# Fitting a minibinder to ribose-5-phosphate isomerase B

How do you cover a greasy patch of protein when charged side chains crowd around it? That is the problem at this largely helical site on bacterial ribose-5-phosphate isomerase B, where leucines, a proline and a tyrosine lie among glutamates and arginines. Burying nonpolar surface generally pays, but burying a charge without a partner is costly.

The target sequence: MRIAIGSDHAGFALKEELKAFLREQGHEVVDVGNHSPEPADYPIFCVRVARAVASGEVERGIVLGGSGQGEQIAANKVRGIRAALCNDLYTARMSRAHNDANVLAIGARIVATPLACEIVRLWLETPFEGGRHARRIEQIAAIERGEL

The starting minibinder, 84 residues long: SLLADLAGMTFEEQLAYFEEMADLLAEYASDDDDEMLIYKLLNAALIWMGKYMKKYGKKSPEARAAERMALRFRAVAEEFNRRR

Here is the predicted structure of the unmutated complex.
């Protein structure tokens, strides 16, 4: 799968761990930055990831920060993006199964590497269930258009 | 909470608890509450794996035992989802 990944300085170390993990699992990973642990403005990397997903350049996006909150908020400003903050496995599963999330946000100060790897694995392998959930996704799109 | 309860246990008590819960859920899990509990337990096992890696090292018996419990709960989750 093609995956875009980005982080600020707080998420940099975990981003490097996840890149190695994802490549070992056979994914193609596009790192949009930051490329060092130096301080960075998280909205810049979030919008790069989100636009890569929205345009279809990549299939999924992952954004990392301290708590993941700002990253989720920023990514959700891009039309067509459903960014889910998942600092645990149940929310990771539900964000895919019920909400068809296409961007994952993780808090590197909350989630250590073993759990982060499992969150990402579960999130990438969990299919959207469709059915009654599809109508709600359509309503979210209508909100984005100002129609709801 | 589960994490608070686990923090109050010794390593041996945690392992016994995880083993018992994995056995029960493998045999009896059937509904959405059980699904949530499976993922909470997998999550907890991975949190404790991280803590034991930091405290005792990556190859410590404690970290490896937590990893085995995480793998056990992953298998329970996969089987549960296959049945649904």
């Amino acid at each position: 799968m093609r995956i875009a990944i980005g982080s600020d300085h707080a998420g940099f170390a975990l981003k490097e761990e996840l890149k190695a993990f994802l490549r070992e699992q056979g994914h193609e990973v596009v790192d949009v930055g930051n490329h060092s642990p130096e301080p960075a403005d998280y909205p810049i990397f979030c919008v790069r990831v989100a636009r890569a997903v929205a345009s279809g350049e990549v299939e999924r996006g992952i954004v990392l920060g301290g708590s993941g909150q700002g990253e989720q908020i920023a990514a959700n400003k891009v039309r067509g993006i459903r960014a889910a903050l998942c600092n645990d496995l149940y929310t990771a599963r539900m964000s895919r199964a019920h909400n068809d999330a296409n961007v994952l946000a993780i808090g590197a100060r909350i989630v250590a590497t073993p759990l982060a790897c499992e969150i990402v694995r579960l999130w990438l392998e969990t299919p959207f269930e469709g059915g009654r959930h599809a109508r709600r996704i359509e309503q979210i799109a209508a909100i984005e258009r100002g129609e709801l | 909470s589960l994490l608070a309860d686990l923090a109050g246990m010794t390593f041996e008590e945690q392992l016994a608890y995880f083993e018992e819960m994995a056995d029960l859920l493998a045999e009896y899990a059937s509904d959405d509450d059980d699904e949530m509990l499976i993922y909470k337990l997998l999550n907890a096992a991975l949190i404790w794996m991280g803590k034991y890696m930091k405290k005792y090292g990556k190859k410590s018996p404690e970290a490896r035992a937590a990893e085995r419990m995480a793998l056990r709960f992953r298998a329970v989750a996969e089987e549960f989802n296959r049945r649904r």

Every structure and every change in binding described here is computed, not measured. Each mutant makes one replacement in the binder and is compared with the parent sequence, meaning the best design so far.

## I47L

Should I expect I47L to leave binding intact, or change it?

Prediction: Change it, for the worse.

On the binder's third helix, isoleucine and leucine both rest against target L115. That shared contact doesn't explain the loss, though isoleucine's branching near the backbone may fit better. I47 stays.

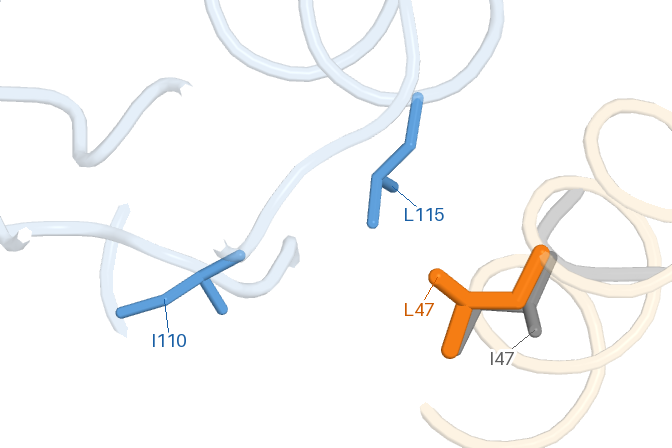
I47L near target I110 and L115, with the old side chain gray, the new one orange and target residues blue. In every panel, a dashed line is a polar contact in that particular model; the text goes by what most predictions agree on, which may be fewer bonds.

## M49Y

How does M49Y rate as a modification to binding?

Prediction: Beneficial, most likely.

Methionine on the third helix only grazes target P114, whereas tyrosine settles against it. Aromatic rings often pair well with proline, and the fuller contact probably accounts for the gain. Y49 joins the parent sequence.

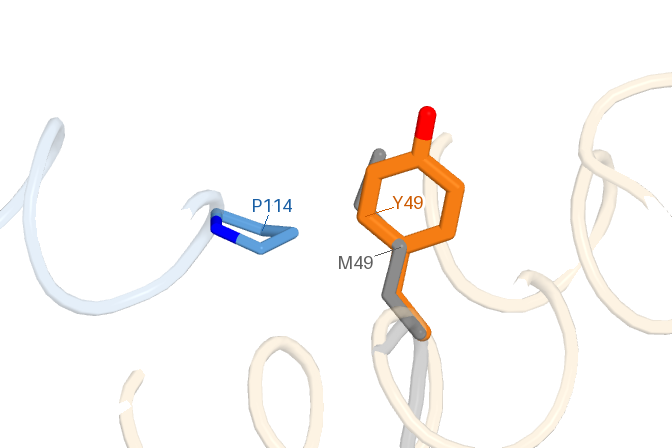
M49Y beside target P114.

## E20K

Does E20K help or hurt?

Prediction: Neither.

Position 20 lies on the binder's second helix, where neither glutamate nor lysine keeps in contact with the target. The charge reversal is presumably too remote to matter, and E20 remains.

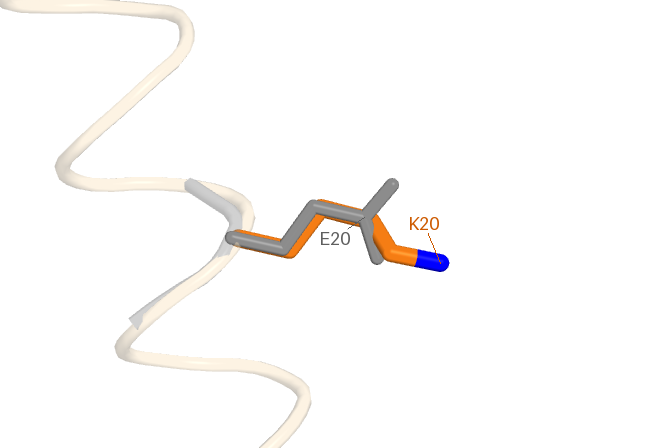
E20K, with no target residue near enough to draw.

## R74V

Does R74V undermine what the parent sequence already does well?

Prediction: Yes, it undermines it severely.

From the fourth helix, binder R74 forms a salt bridge with target E118 and lies against target R121, despite their like charges. Short, uncharged valine hardly reaches either, and binder M53 also loses touch with target P114. Arginine's reach and charge pairing seem to outweigh any repulsion, so R74 is kept.

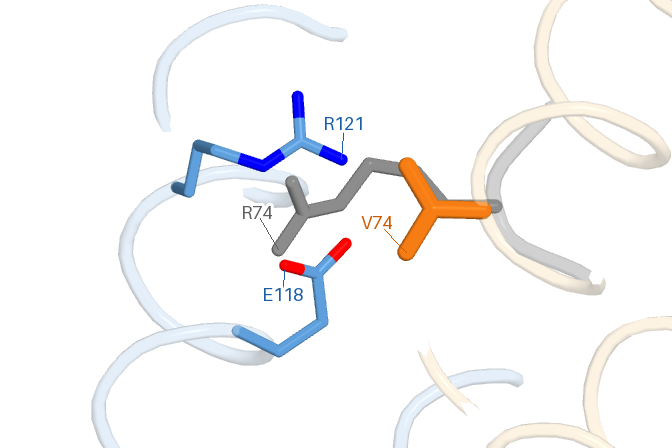
R74V with target E118 and R121.

## N81Y

Is the effect of N81Y on affinity enhancing, neutral or detrimental?

Prediction: Detrimental.

Binder N81, also on the fourth helix, hydrogen-bonds to target R93. Tyrosine gives up that bond and merely brushes target R93 and P127, apparently a poor exchange. The asparagine stays.

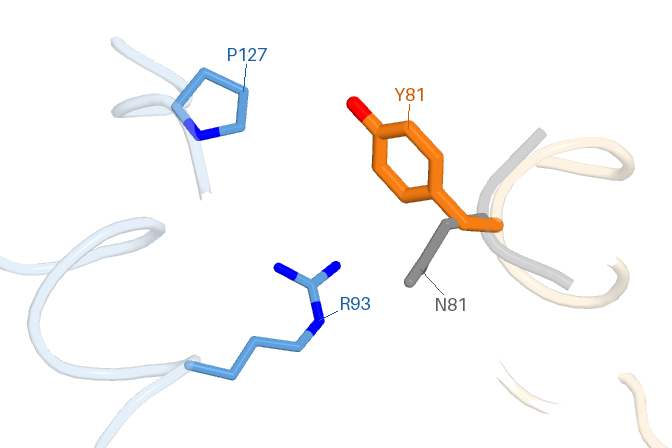
N81Y with target R93 and P127.

## Y49R

Does Y49R reduce the binder's affinity for the target?

Prediction: Yes, it reduces it.

Arginine abandons tyrosine's contact with target P114 and only skims target E118. The losses spread: binder L46 and M53 come away from P114, and binder Y39 from target L89. A flexible, charged side chain seems ill suited to covering the proline, and Y49 is retained.

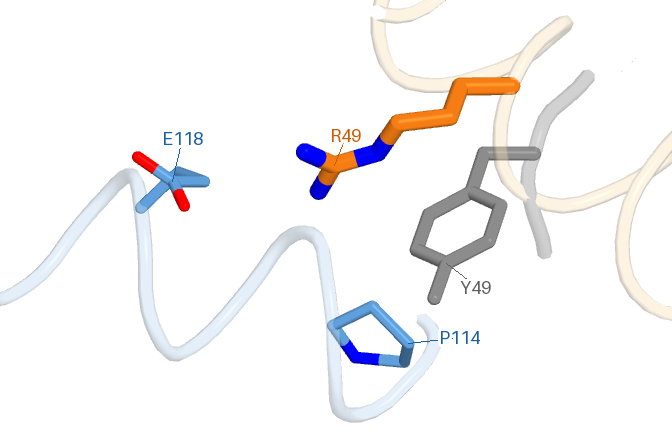
Y49R with target P114 and E118.

## E35D

Should I expect E35D to preserve binding, or change it?

Prediction: Change it, for the worse.

On the third helix, binder E35 both lies along target R93 and forms a salt bridge with it. Aspartate, one methylene shorter, keeps the bridge but loses the packing, while binder Y39 slips off target L89 and Y90. Length appears to matter as well as charge, so E35 stays.

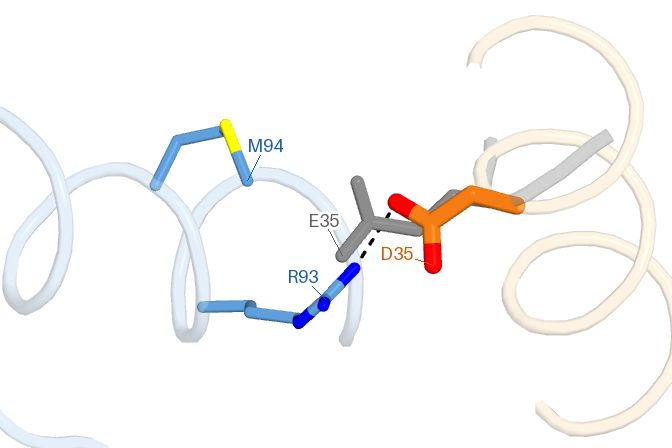
E35D with target R93 and M94.

## N43S

How does N43S rate as a change to binding?

Prediction: Very harmful, most likely.

Binder N43, on the third helix, nestles against target D88, L89 and L115 and hydrogen-bonds to the L89 backbone. Serine preserves the bond but none of the packing, which suggests that the bond alone is not enough. N43 remains.

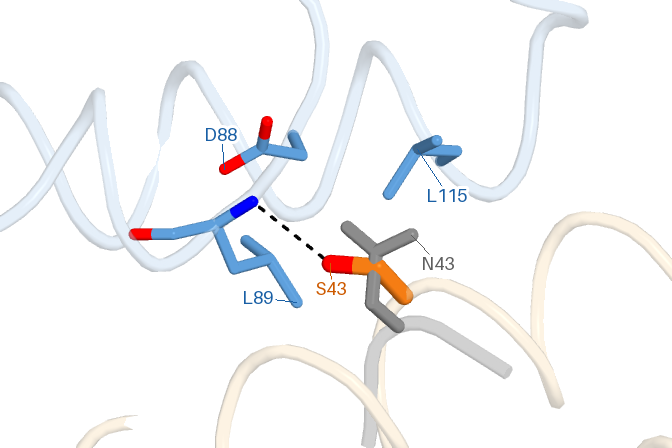
N43S with target D88, L89 and L115.

## M36Y

Does M36Y help or hurt?

Prediction: Neither.

Methionine and tyrosine both lean on target Y90 from the third helix, and the ring brings no evident advantage. Binder M53 loses its contact with target P114, with little net effect. The parent sequence keeps M36.

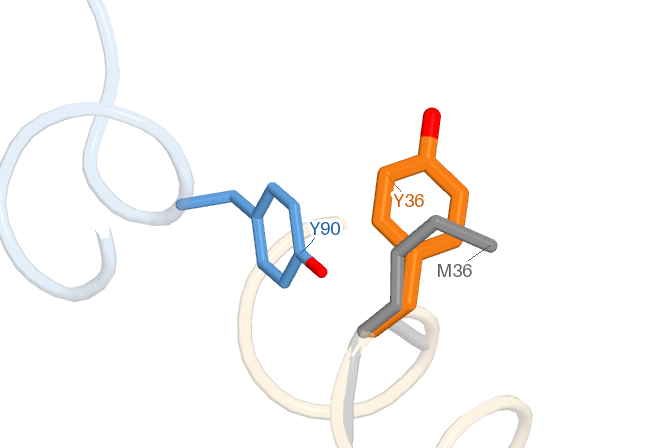
M36Y beside target Y90.

## Y49L

Does Y49L undermine the parent sequence's hold on the target?

Prediction: No, it keeps pace.

Leucine covers target P114, as tyrosine does. The useful feature at binder position 49 therefore seems to be steady nonpolar contact, with or without an aromatic ring. With no gain on offer, Y49 stays.

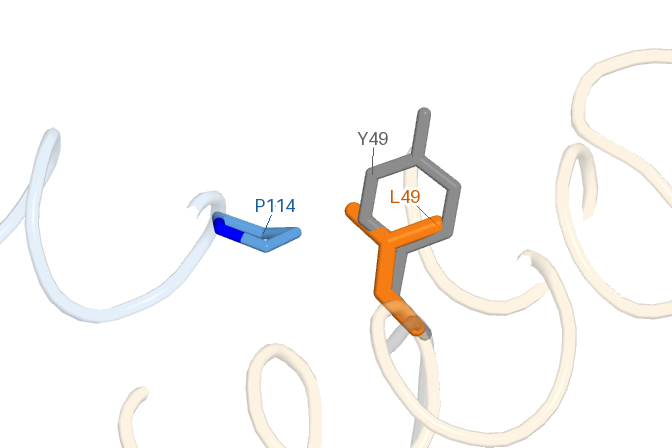
Y49L beside target P114.

## L42Q

Is L42Q enhancing, neutral or detrimental for affinity?

Prediction: Enhancing.

Leucine on the third helix touches target L89. Glutamine maintains that contact and adds a hydrogen bond to target E118. It probably suits this border between greasy and charged surface because it offers both a short hydrocarbon stem and a polar tip. Q42 is carried forward with Y49.

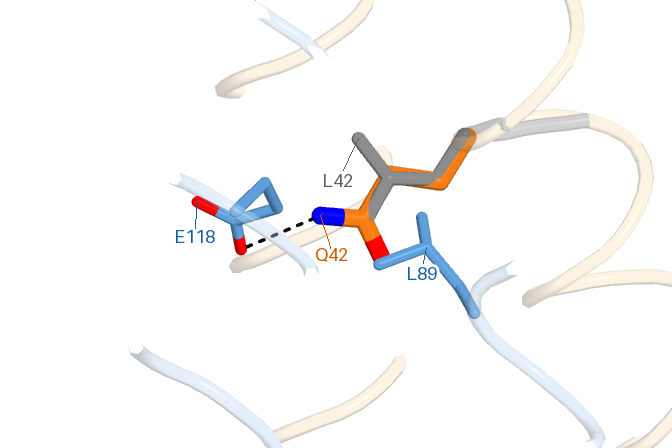
L42Q with target L89 and E118.

## S30D

Does S30D reduce the binder's affinity?

Prediction: No, it leaves it about as is.

Neither serine nor aspartate in this binder loop makes lasting contact with the target. Elsewhere, binder E78 is no longer close to the like-charged target E125, but no clear benefit follows. S30 is kept.

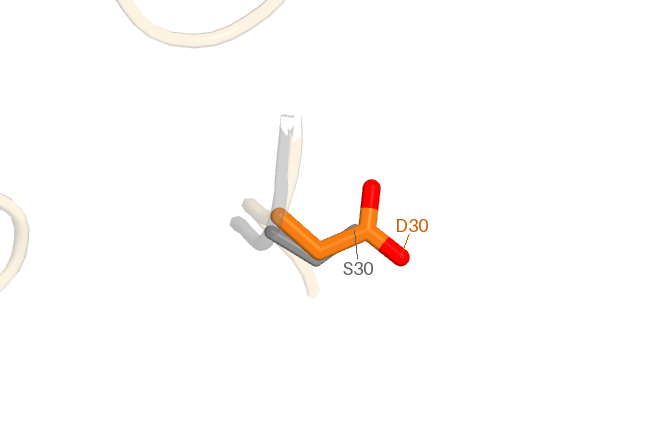
S30D, with no target residue close enough to show.

## N43M

Should I expect N43M to leave binding intact, or change it?

Prediction: Change it, much for the worse.

Methionine still meets target D88 and L115, but loses both the packing and the backbone hydrogen bond at target L89. Binder N81 gains packing against target R93, while binder M53 leaves target P114. Together with the serine mutant, this suggests that position 43 needs both shape and hydrogen bonding. N43 stays.

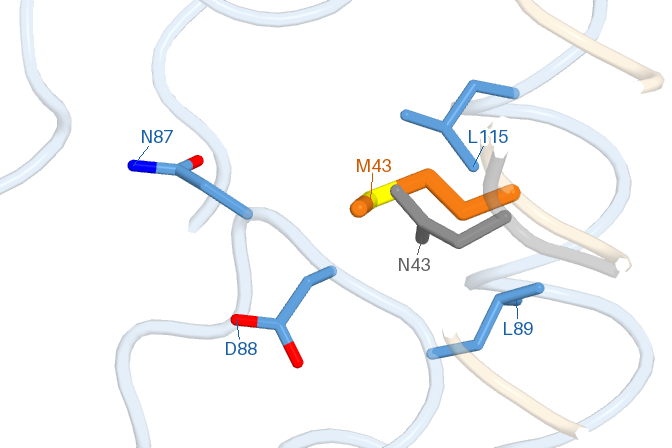
N43M with target N87, D88, L89 and L115.

## Y49L alongside Q42

How does Y49L rate now that the binder carries Q42?

Prediction: Neutral, most likely.

Leucine again takes over tyrosine's contact with target P114. The two appear interchangeable in either background, and the parent sequence retains Y49.

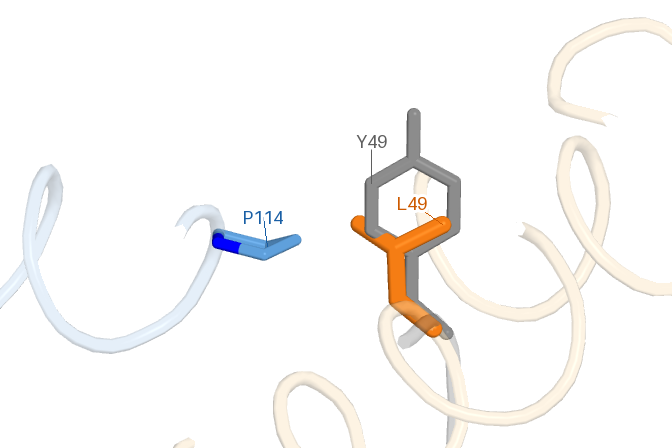
Y49L next to target P114.

## G50D

Does G50D help or hurt?

Prediction: It helps.

With no side chain, glycine on the third helix scarcely reaches target P114. Aspartate sits against both A112 and P114 of the target, although binder M53 loses its own P114 contact. No salt bridge appears, so the gain may come from filling space, or from replacing a flexible glycine within a helix. D50 enters the parent sequence.

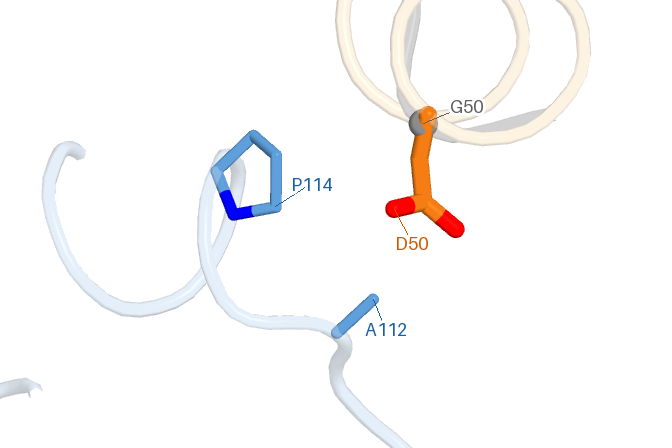
G50D with target A112 and P114.

## E78D

Does E78D undermine what the parent sequence does well?

Prediction: No, it holds level.

In this parent sequence, E78 on the fourth helix forms a salt bridge with target R121 but also sits near the negative target E125. The shorter aspartate withdraws from both, so the lost attraction and relieved repulsion may cancel. E78 remains.

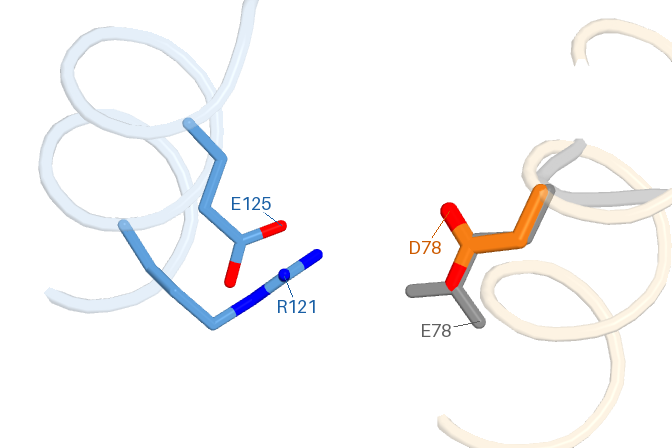
E78D with target R121 and E125.

## Q42R

Is the effect of Q42R on affinity enhancing, neutral or detrimental?

Prediction: Strongly detrimental.

Arginine keeps the contact with target L89 and turns glutamine's hydrogen bond to target E118 into a salt bridge. However, binder R74 loses its own bridge to E118. The arginines plausibly compete for the same carboxylate, and separating binder R84 from the like-charged target R93 evidently doesn't compensate. Q42 stays.

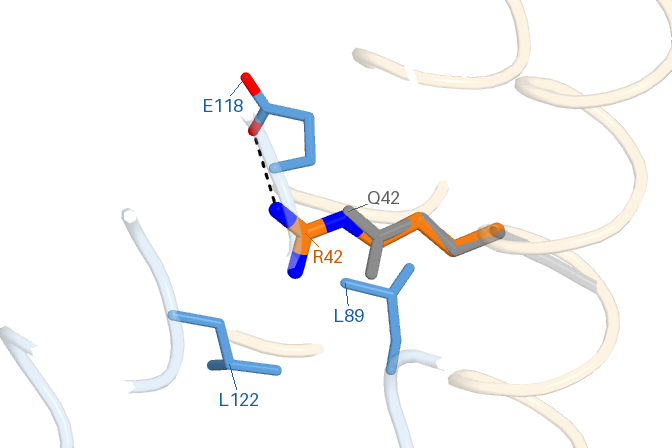
Q42R with target L89, E118 and L122.

## L46P

Does L46P reduce the binder's affinity for the target?

Prediction: Yes, it reduces it sharply.

Binder L46 presses against target L115 and E118 from the middle of the third helix. The mutant cannot be placed reliably on the target, so its contacts are unknown. Proline lacks the backbone NH that a helix relies on and probably distorts this one. L46 is kept.

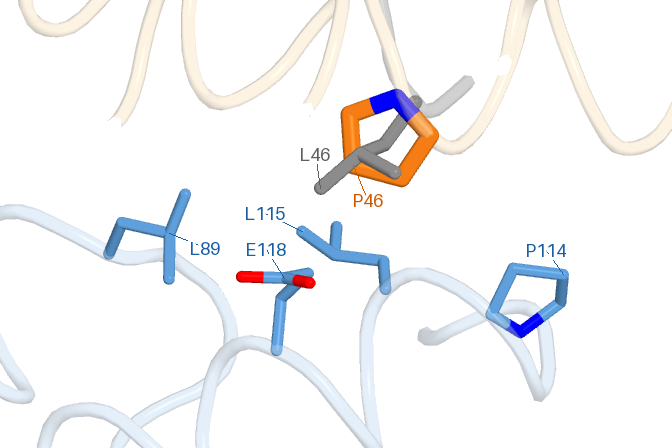
L46P with target L89, P114, L115 and E118.

## M36E

Should I expect M36E to leave binding intact, or change it?

Prediction: Leave it intact.

Glutamate lies against target Y90, as methionine does. Its methylenes may supply the contact while its charge stays in water. The parent sequence keeps M36.

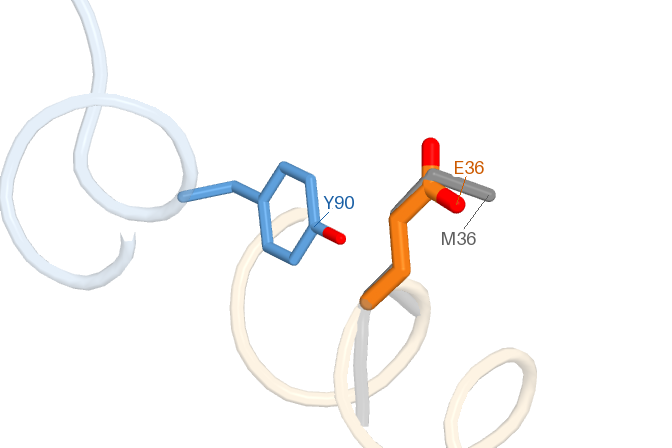
M36E beside target Y90.

## The resulting design: L42Q, M49Y and G50D

The best design combines L42Q, M49Y and G50D. It is predicted to bind far better than the starting minibinder, and its interface is modelled with confidence.

Its sequence: SLLADLAGMTFEEQLAYFEEMADLLAEYASDDDDEMLIYKLQNAALIWYDKYMKKYGKKSPEARAAERMALRFRAVAEEFNRRR

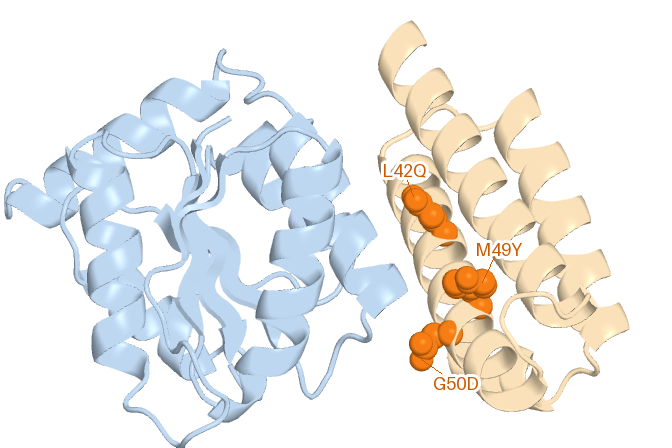
The final complex, with the target pale blue, the binder pale orange and the side chains changed by L42Q, M49Y and G50D as orange spheres.

## What this target wants from a binder

The predictions favor an unbroken helix laid across target L89, L115 and P114. At its center, binder N43 combines a close fit with a backbone hydrogen bond, while L46 and I47 cover target L115. Binder Y39 spans target L89, Y90, R93 and L122, though no mutant tests it. Near target P114, the favored choices are tyrosine or leucine at binder position 49 and aspartate over glycine at 50.

The surrounding charges are predicted to reward partners of suitable length: binder E35 and N81 for target R93, and binder R74 with a neutral Q42 for target E118. Binder positions 20, 30, 36 and 78 tolerate the replacements tried.

On the binder, the predictions argue most strongly against serine or methionine at 43, proline at 46, valine at 74 and a competing arginine at 42. They also disfavor aspartate at 35, leucine at 47, arginine at 49 and tyrosine at 81. What they favor overall is added packing or hydrogen bonding that leaves the established polar pairings in place.